The target was a DUF7674 domain-containing protein, possibly a single domain of it: MIEHAWLREISIDIGYVPSYMTEELPVPQAGEAAQHFIEVFDTLDRVAARKAFRLVEDAVRDGNEEEKNAAATGFLEAILHAWDEGFDLESIWPYVGPESREYCVAWNRFTGVFTPEWMCAVGQEPG

The starting design was a minibinder of 65 residues: MSEDYKAWLEYKRLLFKAAKAVGMSEELQELGKEIRVLMREATPKEQIEIIIDAIPKMKEILSKI

Here is the predicted structure of the unmutated complex.
Amino acid sequence: MIEHAWLREISIDIGYVPSYMTEELPVPQAGEAAQHFIEVFDTLDRVAARKAFRLVEDAVRDGNEEEKNAAATGFLEAILHAWDEGFDLESIWPYVGPESREYCVAWNRFTGVFTPEWMCAVGQEPG
Amino acid sequence: MSEDYKAWLEYKRLLFKAAKAVGMSEELQELGKEIRVLMREATPKEQIEIIIDAIPKMKEILSKI
């Protein structure tokens, strides 16, 4: 069972089914869902991909503390990990909302990963 | 819920706070870089040990901000 409505809706759109290991654990589920998003990305409808990031953005912006945490450290962190391993995040960056973008940049700074210009908001410097 | 998972969940909650605060602390940035390096080569057991060690460090740094 997926407790968070934003994640449940994403899971339906992309065909994610939680593993037994993440049963009732929203943060691991969000990470698994992102991994599944990466796995199916080449065949995923662009409307579904855009919607997934809209739902993540809503959770980061408006979710309760647990929802914000799962969206950020679960889903977005897993996307950034996949990017570090070769996933073409730049091609879908226009789908990523402003609160989500801010978190990604902050995460790169925390982990020491270089932030490319295409990730930066207007007026932010690469680094 | 296992003790390892409780530690992992606590770590993720602290990570969210740390990422939001990283611009205010060079210590957080250095800790985050260290954690990333350690995690890339770590076995699942080693990951839990890295996390358990990191939790009090993150709490201490965050308490100063």
């Amino acid at each position: 069972m997926i407790e968070h409505a934003w994640l449940r809706e994403i899971s339906i759109d992309i065909g994610y089914v939680p593993s037994y290991m993440t049963e009732e654990l929203p943060v691991p589920q969000a990470g698994e869902a992102a991994q599944h998003f990466i796995e199916v990305f080449d065949t995923l409808d662009r409307v579904a991909a855009r919607k997934a990031f809209r739902l993540v953005e809503d959770a980061v912006r408006d979710g309760n503390e647990e929802e914000k945490n799962a969206a950020a450290t679960g889903f977005l962190e897993a996307i950034l990990h996949a990017w570090d391993e070769g996933f073409d995040l730049e091609s879908i960056w226009p789908y990523v909302g402003p609160e989500s973008r801010e978190y990604c940049v902050a995460w790169n700074r925390f982990t020491g990963v270089f932030t490319p210009e295409w990730m930066c908001a207007v007026g932010q410097e690469p680094g | 819920m296992s003790e390892d998972y409780k530690a992992w969940l606590e770590y993720k909650r602290l990570l969210f706070k740390a990422a939001k605060a990283v611009g205010m602390s060079e210590e957080l940035q250095e800790l985050g870089k260290e954690i990333r390096v350690l995690m890339r080569e770590a076995t699942p057991k080693e990951q839990i040990e890295i996390i358990i060690d990191a939790i009090p460090k993150m709490k201490e740094i965050l308490s100063k901000i």

The site was mostly helical. The binder's first helix ran from the target's Leu25, Val27 and Pro28, past Asn69, Thr73 and the acidic Glu66 and Glu77, to an aromatic patch formed by Tyr103, Trp107 and Phe110. Its second helix met the target's Asp84 and the stretch from Arg109 to Val113.

All structures and outcomes here were computed rather than measured, with each effect judged by comparing predicted interfaces. Each trial made one or two swaps in the best binder so far, called the baseline.

## Trial 1: Leu15 and Phe16

With glutamate in place of Leu15 and leucine in place of Phe16, the design was predicted to bind better. Leu15 had touched the target's Trp107 and Phe110, whereas glutamate kept only Trp107 and sat near the similarly charged Glu77. Leu16 retained the target's Asn69 and Tyr103 but gave up Lys68, Ala72 and Thr73. These contacts did not explain the gain. Both swaps entered the baseline.

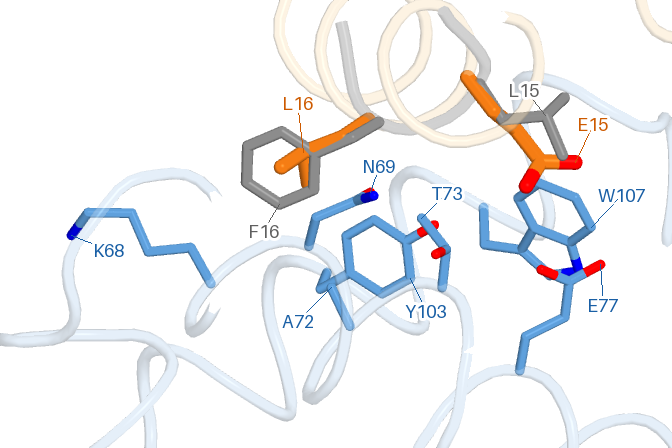
Glutamate in place of Leu15 and leucine in place of Phe16, with old side chains gray, new ones orange, and target residues including Asn69, Glu77, Tyr103 and Trp107 blue. Only one of the repeated predictions is pictured each time, with dashes for its possible hydrogen bonds; the text goes by what most predictions agree on, which may be fewer bonds.

## Trial 2: Glu15 and Gly32

Arginine in place of Glu15, with alanine in place of Gly32, made predicted binding far worse. Glu15 had rested on the target's Trp107, and Gly32 had grazed Phe110 and Thr111. Arginine might seem a natural partner for the target's Glu77, but the binder could no longer be placed reliably, leaving the cause unknown.

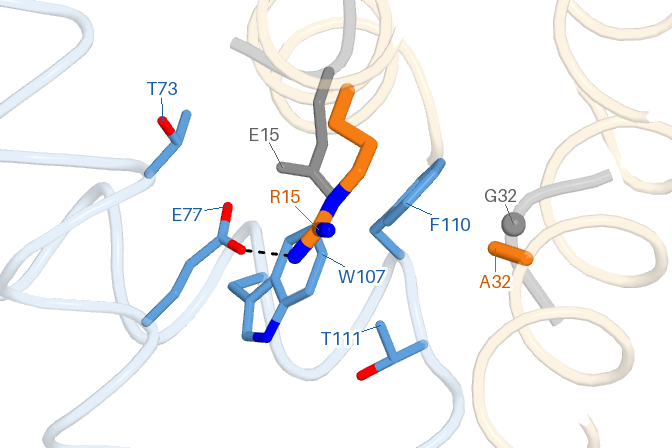
Arginine in place of Glu15 and alanine in place of Gly32, with the target's Glu77, Trp107, Phe110 and Thr111.

## Trial 3: Leu28

A design with arginine in place of Leu28 was predicted to bind worse. Both side chains touched the target's Phe110, but other contacts rearranged. The binder gained contacts with the target's Arg109 and Phe110, while losing those with Pro28 and Ala106. The long, charged side chain may have disturbed how the helices sat.

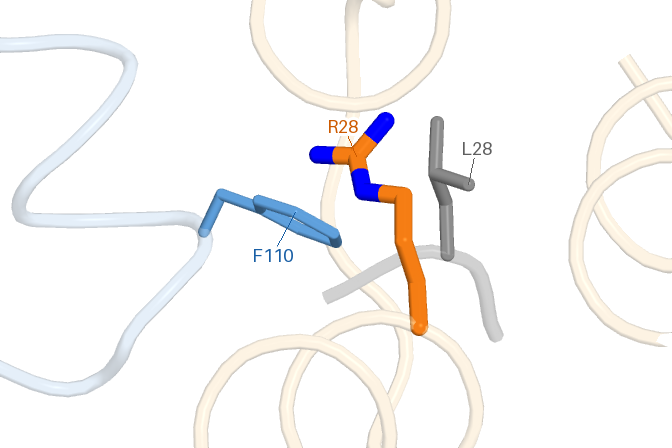
Arginine in place of Leu28, beside the target's Phe110.

## Trial 4: Ala19 and Arg40

Valine in place of Ala19 and lysine in place of Arg40 gave a design predicted to bind far better. Alanine had reached the target's Tyr103 and Ala106, and valine added Trp107 and Phe110, although the binder's Leu28 eased away from Phe110. Neither residue at position 40 made lasting contact. Fuller packing of the aromatic patch was the likely explanation, but valine was never tested alone. Both swaps were carried forward.

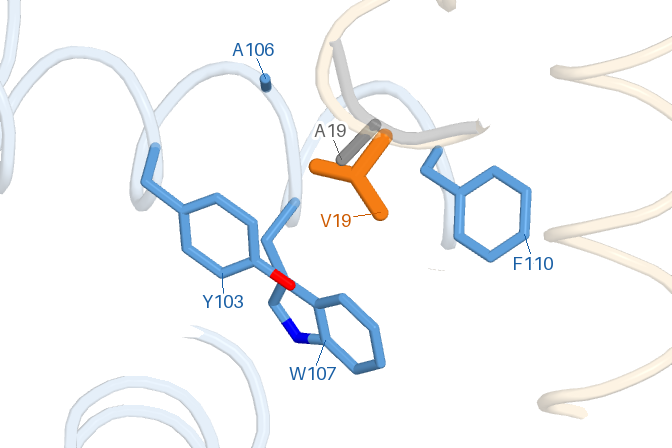
Valine in place of Ala19, among the target's Tyr103, Ala106, Trp107 and Phe110.

## Trial 5: Lys33

Histidine in place of Lys33 left predicted binding about the same. The backbone hydrogen bond to the target's Phe110 survived, and contact with Gly112 gave way to a hydrogen bond to the backbone of Thr111. A bond between backbones needs no particular side chain, which may explain the tolerance. The baseline kept lysine.

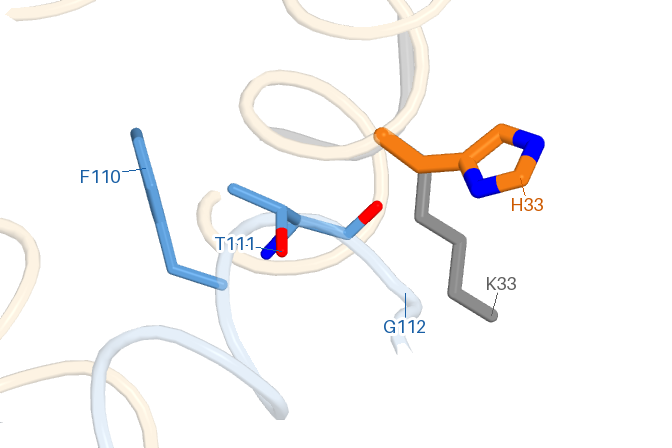
Histidine in place of Lys33, with the target's Phe110, Thr111 and Gly112.

## Trial 6: Tyr11 and Ala18

With aspartate in place of Tyr11 and lysine in place of Ala18, the binder was predicted to bind far worse. Ala18 had lain against the target's Phe110, which Tyr11 only brushed. Neither new residue held a contact, and the binder docked differently. Charged groups probably suited the surroundings of that nonpolar ring poorly, though either swap could have been responsible.

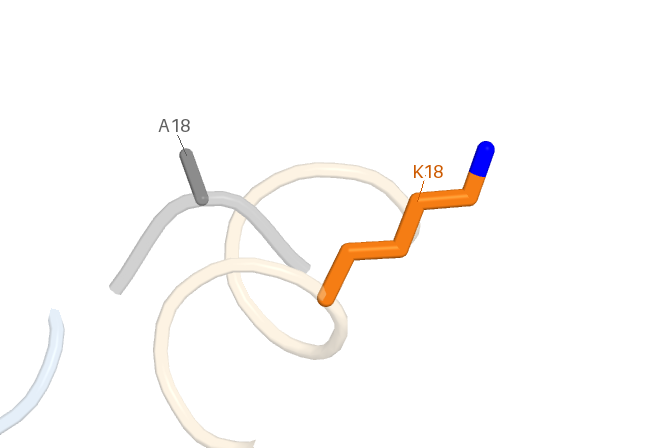
Lysine in place of Ala18, with the old binder laid onto the new pose and no target residue near enough to draw.

## Trial 7: Tyr5 and Leu28

Predicted binding was far worse with isoleucine in place of Tyr5 and glutamate in place of Leu28. Position 5 kept the target's Leu25 but lost Pro28, while position 28 still only skimmed Phe110. Although new contacts formed elsewhere, the binder's Val22 came away from the target's Ala106, Arg109 and Phe110, suggesting a disturbance well beyond the swapped residues.

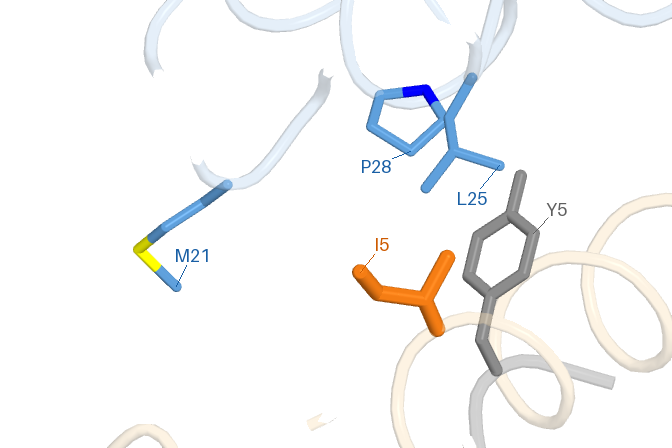
Isoleucine in place of Tyr5, with the target's Met21, Leu25 and Pro28.

## Trial 8: Val19 and Val22

This trial put leucine in place of Val19 and isoleucine in place of Val22, and the result was predicted to bind worse. Both larger residues kept their partners around the aromatic patch. The binder's Met58 gained a contact with the target's Phe110, but its Leu16, Ala18 and Gln29 lost the target's Thr73, Phe110 and Arg109, respectively. Extra bulk may have propped neighbouring residues off the surface.

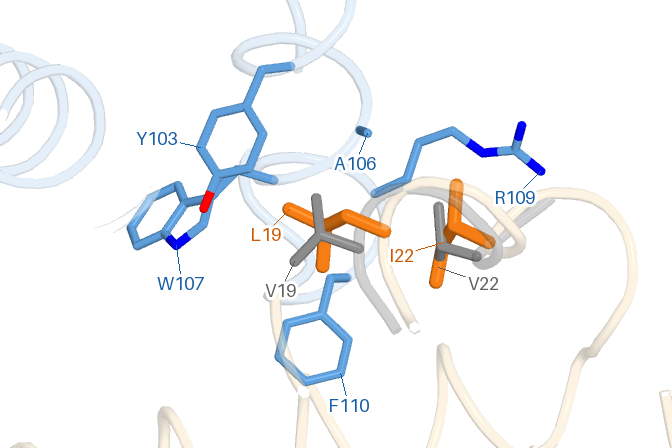
Leucine in place of Val19 and isoleucine in place of Val22, with the target's Tyr103, Ala106, Trp107, Arg109 and Phe110.

## Trial 9: Tyr11 and Gly32

Tryptophan in place of Tyr11, together with phenylalanine in place of Gly32, left the design predicted to bind far worse. Both original residues had lightly touched the target's Phe110, and glycine also Thr111. There may have been no room for larger rings, but no dependable arrangement of the complex emerged to show it.

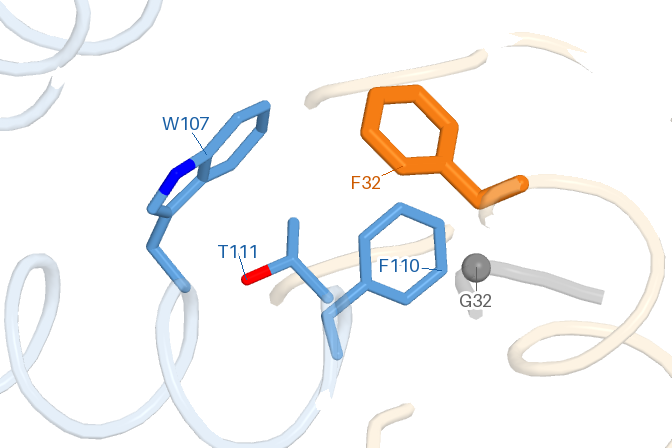
Phenylalanine in place of Gly32, with the target's Trp107, Phe110 and Thr111.

## Trial 10: Leu16 and Val19

With alanine in place of both Leu16 and Val19, the design was predicted to bind far worse. In the baseline, Leu16 touched the target's Lys68, Asn69, Thr73 and Tyr103, and alanine held none of them. Position 19 kept only the target's Ala106, and the binder's Arg13 lost its salt bridge to Glu66. Methyl groups were probably too short to fill this central part of the interface.

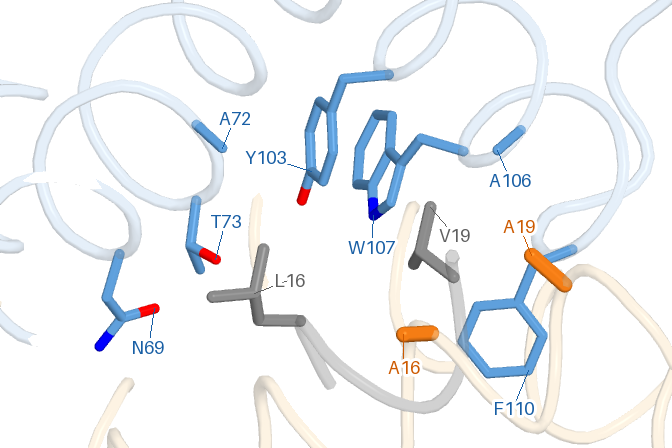
Alanine in place of Leu16 and Val19, with the target's Asn69, Thr73, Tyr103, Ala106, Trp107 and Phe110.

## Trial 11: Lys12

Arginine in place of Lys12 made little difference to predicted binding. It preserved the contact with the target's Val27 and the salt bridge to Glu77, but lost lysine's packing against Thr73 and the hydrogen bond to that residue's backbone. Keeping the positive charge may have been enough. Lysine stayed in the baseline.

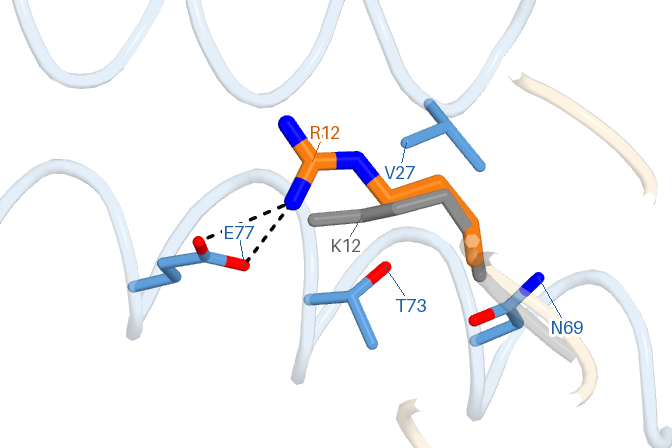
Arginine in place of Lys12, with the target's Val27, Thr73 and Glu77.

## Trial 12: Lys12 and Glu15

When arginine in place of Lys12 was paired with isoleucine in place of Glu15, the design was predicted to bind far worse. Arginine kept all of lysine's contacts this time. Isoleucine removed the negative charge near the target's Glu77 and touched Phe110, while the binder's Leu16 lost Thr73. Since arginine alone had been neutral, the loss pointed to isoleucine or the combination, though the contacts offered little explanation.

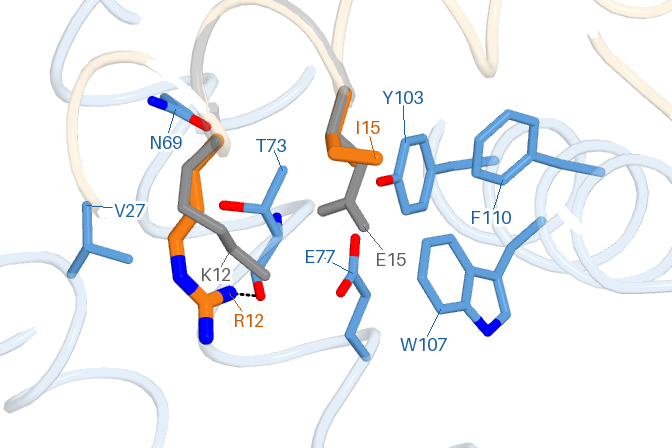
Arginine in place of Lys12 and isoleucine in place of Glu15, with the target's Val27, Thr73, Glu77 and Phe110.

## Trial 13: Leu28

The binder with glutamine in place of Leu28 was predicted to bind far worse. Neither residue did more than graze the target's Phe110, yet the whole binder shifted. Its Tyr5 moved from the target's Pro28 to Pro26, its Arg13 lost Glu66, and its Leu16 lost Asn69. Leucine may have mattered mainly by holding the binder's own helices in position.

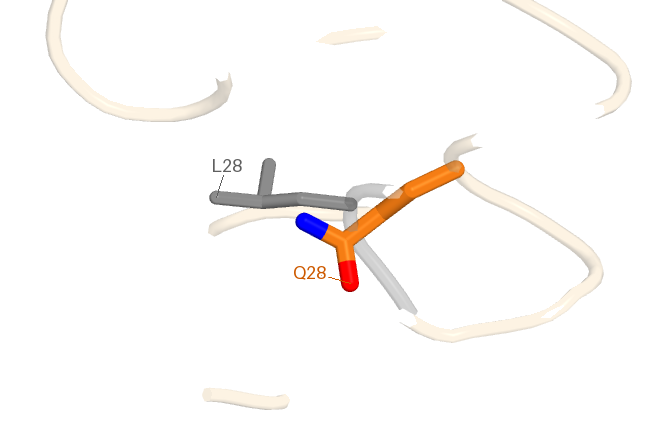
Glutamine in place of Leu28, with no target residue close enough to draw.

## Trial 14: Arg13 and Leu16

Leucine in place of Arg13 and valine in place of Leu16 made predicted binding far worse. Position 13 traded its salt bridge with the target's Glu66 for contact with Asn69. The shorter valine kept Thr73 but no longer reached the target's Lys68, Asn69 or Tyr103. Either the lost charge pair or the thinner packing could have accounted for the drop.

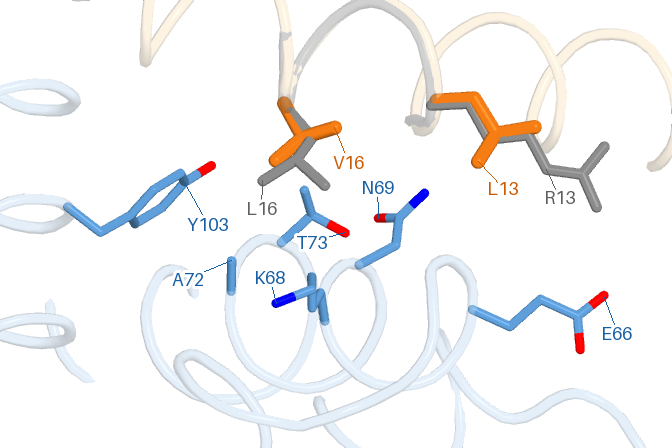
Leucine in place of Arg13 and valine in place of Leu16, with the target's Glu66, Asn69, Thr73 and Tyr103.

## Trial 15: Tyr11 and Leu28

A design carrying glutamate in place of Tyr11 and isoleucine in place of Leu28 was predicted to bind far worse. Both old residues had sat at the fringe of the target's Phe110. The new binder's position was too uncertain to read contacts from, so the two effects could not be separated.

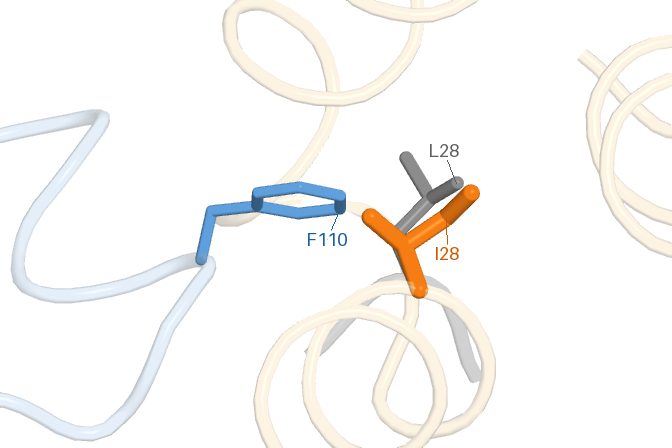
Isoleucine in place of Leu28, with the target's Phe110.

## Trial 16: Lys12 and Leu28

With aspartate in place of Lys12 and tryptophan in place of Leu28, predicted binding was far worse. No trustworthy placement was found. Aspartate would have turned lysine's salt bridge with the target's Glu77 into a repulsion, and tryptophan may have crowded leucine's space near Phe110, but both ideas remained conjecture.

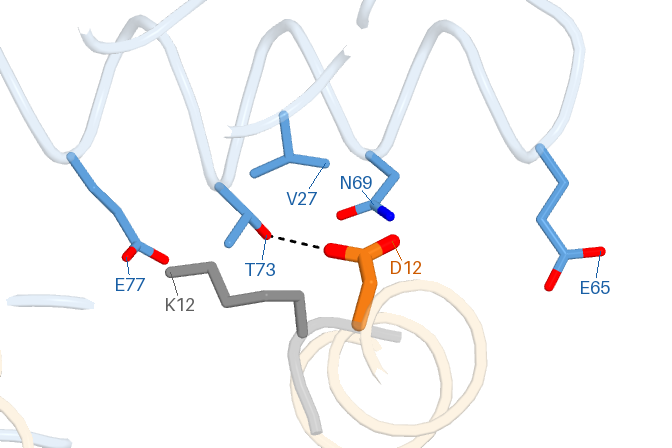
Aspartate in place of Lys12, with the target's Val27, Glu65, Thr73 and Glu77.

## Trial 17: Tyr5

Methionine in place of Tyr5 yielded a design predicted to bind better. It kept tyrosine's contacts with the target's Leu25 and Pro28 and added Glu23. The binder's Met1 also settled against Leu25, and its Ser2 formed hydrogen bonds with Glu23. The slimmer, flexible side chain may have let the start of the binder approach this target loop. The swap joined the baseline.

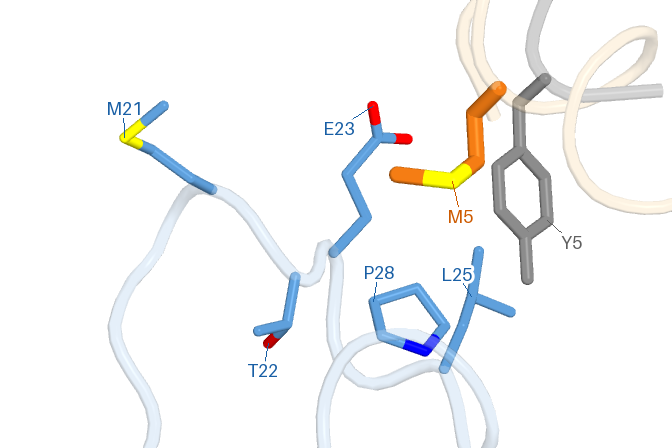
Methionine in place of Tyr5, with the target's Glu23, Leu25 and Pro28.

## Trial 18: Lys12

On the updated baseline, the design with arginine in place of Lys12 was predicted to bind about as well. Arginine reproduced lysine's contacts with the target's Val27, Thr73 and Glu77, while the binder's Glu15 lost touch with Trp107. Either positive residue again seemed to serve, and lysine was retained.

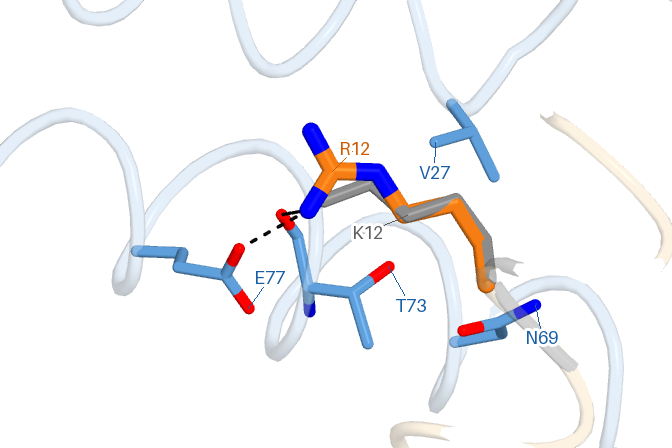
Arginine in place of Lys12, beside the target's Val27, Asn69, Thr73 and Glu77.

## What this target wants

The best design came from trial 17 and was predicted to bind far better than the start, with a confidently modelled interface: MSEDMKAWLEYKRLELKAVKAVGMSEELQELGKEIRVLMKEATPKEQIEIIIDAIPKMKEILSKI

It carried Met5, Glu15, Leu16, Val19 and Lys40.

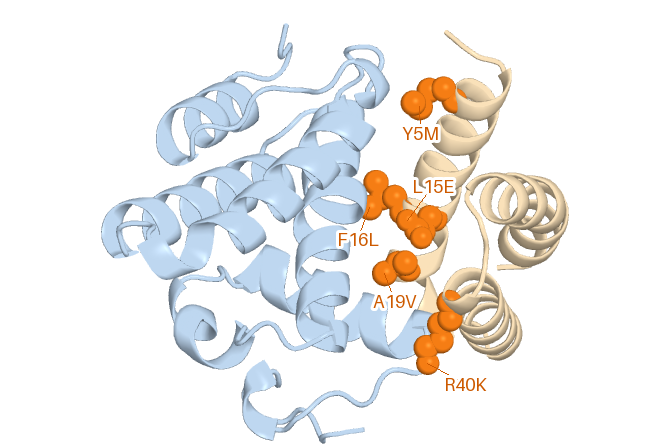
The final complex, with the target pale blue, the binder pale orange, and side chains that differ from the start as orange spheres.

The predictions favored moderately sized nonpolar side chains along the binder's first helix. Leu16 lay against the target's Asn69, Thr73 and Tyr103, while the binder's Ala18, Val19 and Val22 covered the aromatic patch. Shrinking positions 16 and 19 together fared far worse, and enlarging 19 and 22 together fared worse. At position 5, methionine suited the target's Glu23, Leu25 and Pro28 better than tyrosine did.

Around that core, the favored binder kept lysine or arginine at position 12 for the target's Glu77 and, less intuitively, glutamate at 15. Position 33 bonded through its backbone and accepted histidine as well as lysine. The binder's Arg36 paired with the target's Asp84 but was never varied.

The predictions argued against replacing the binder's Leu28, despite its slight contact with the target. They also cautioned against charges at binder positions 11 and 18, anything larger than glycine at 32, and removing Arg13, although those changes were only ever tested in paired swaps.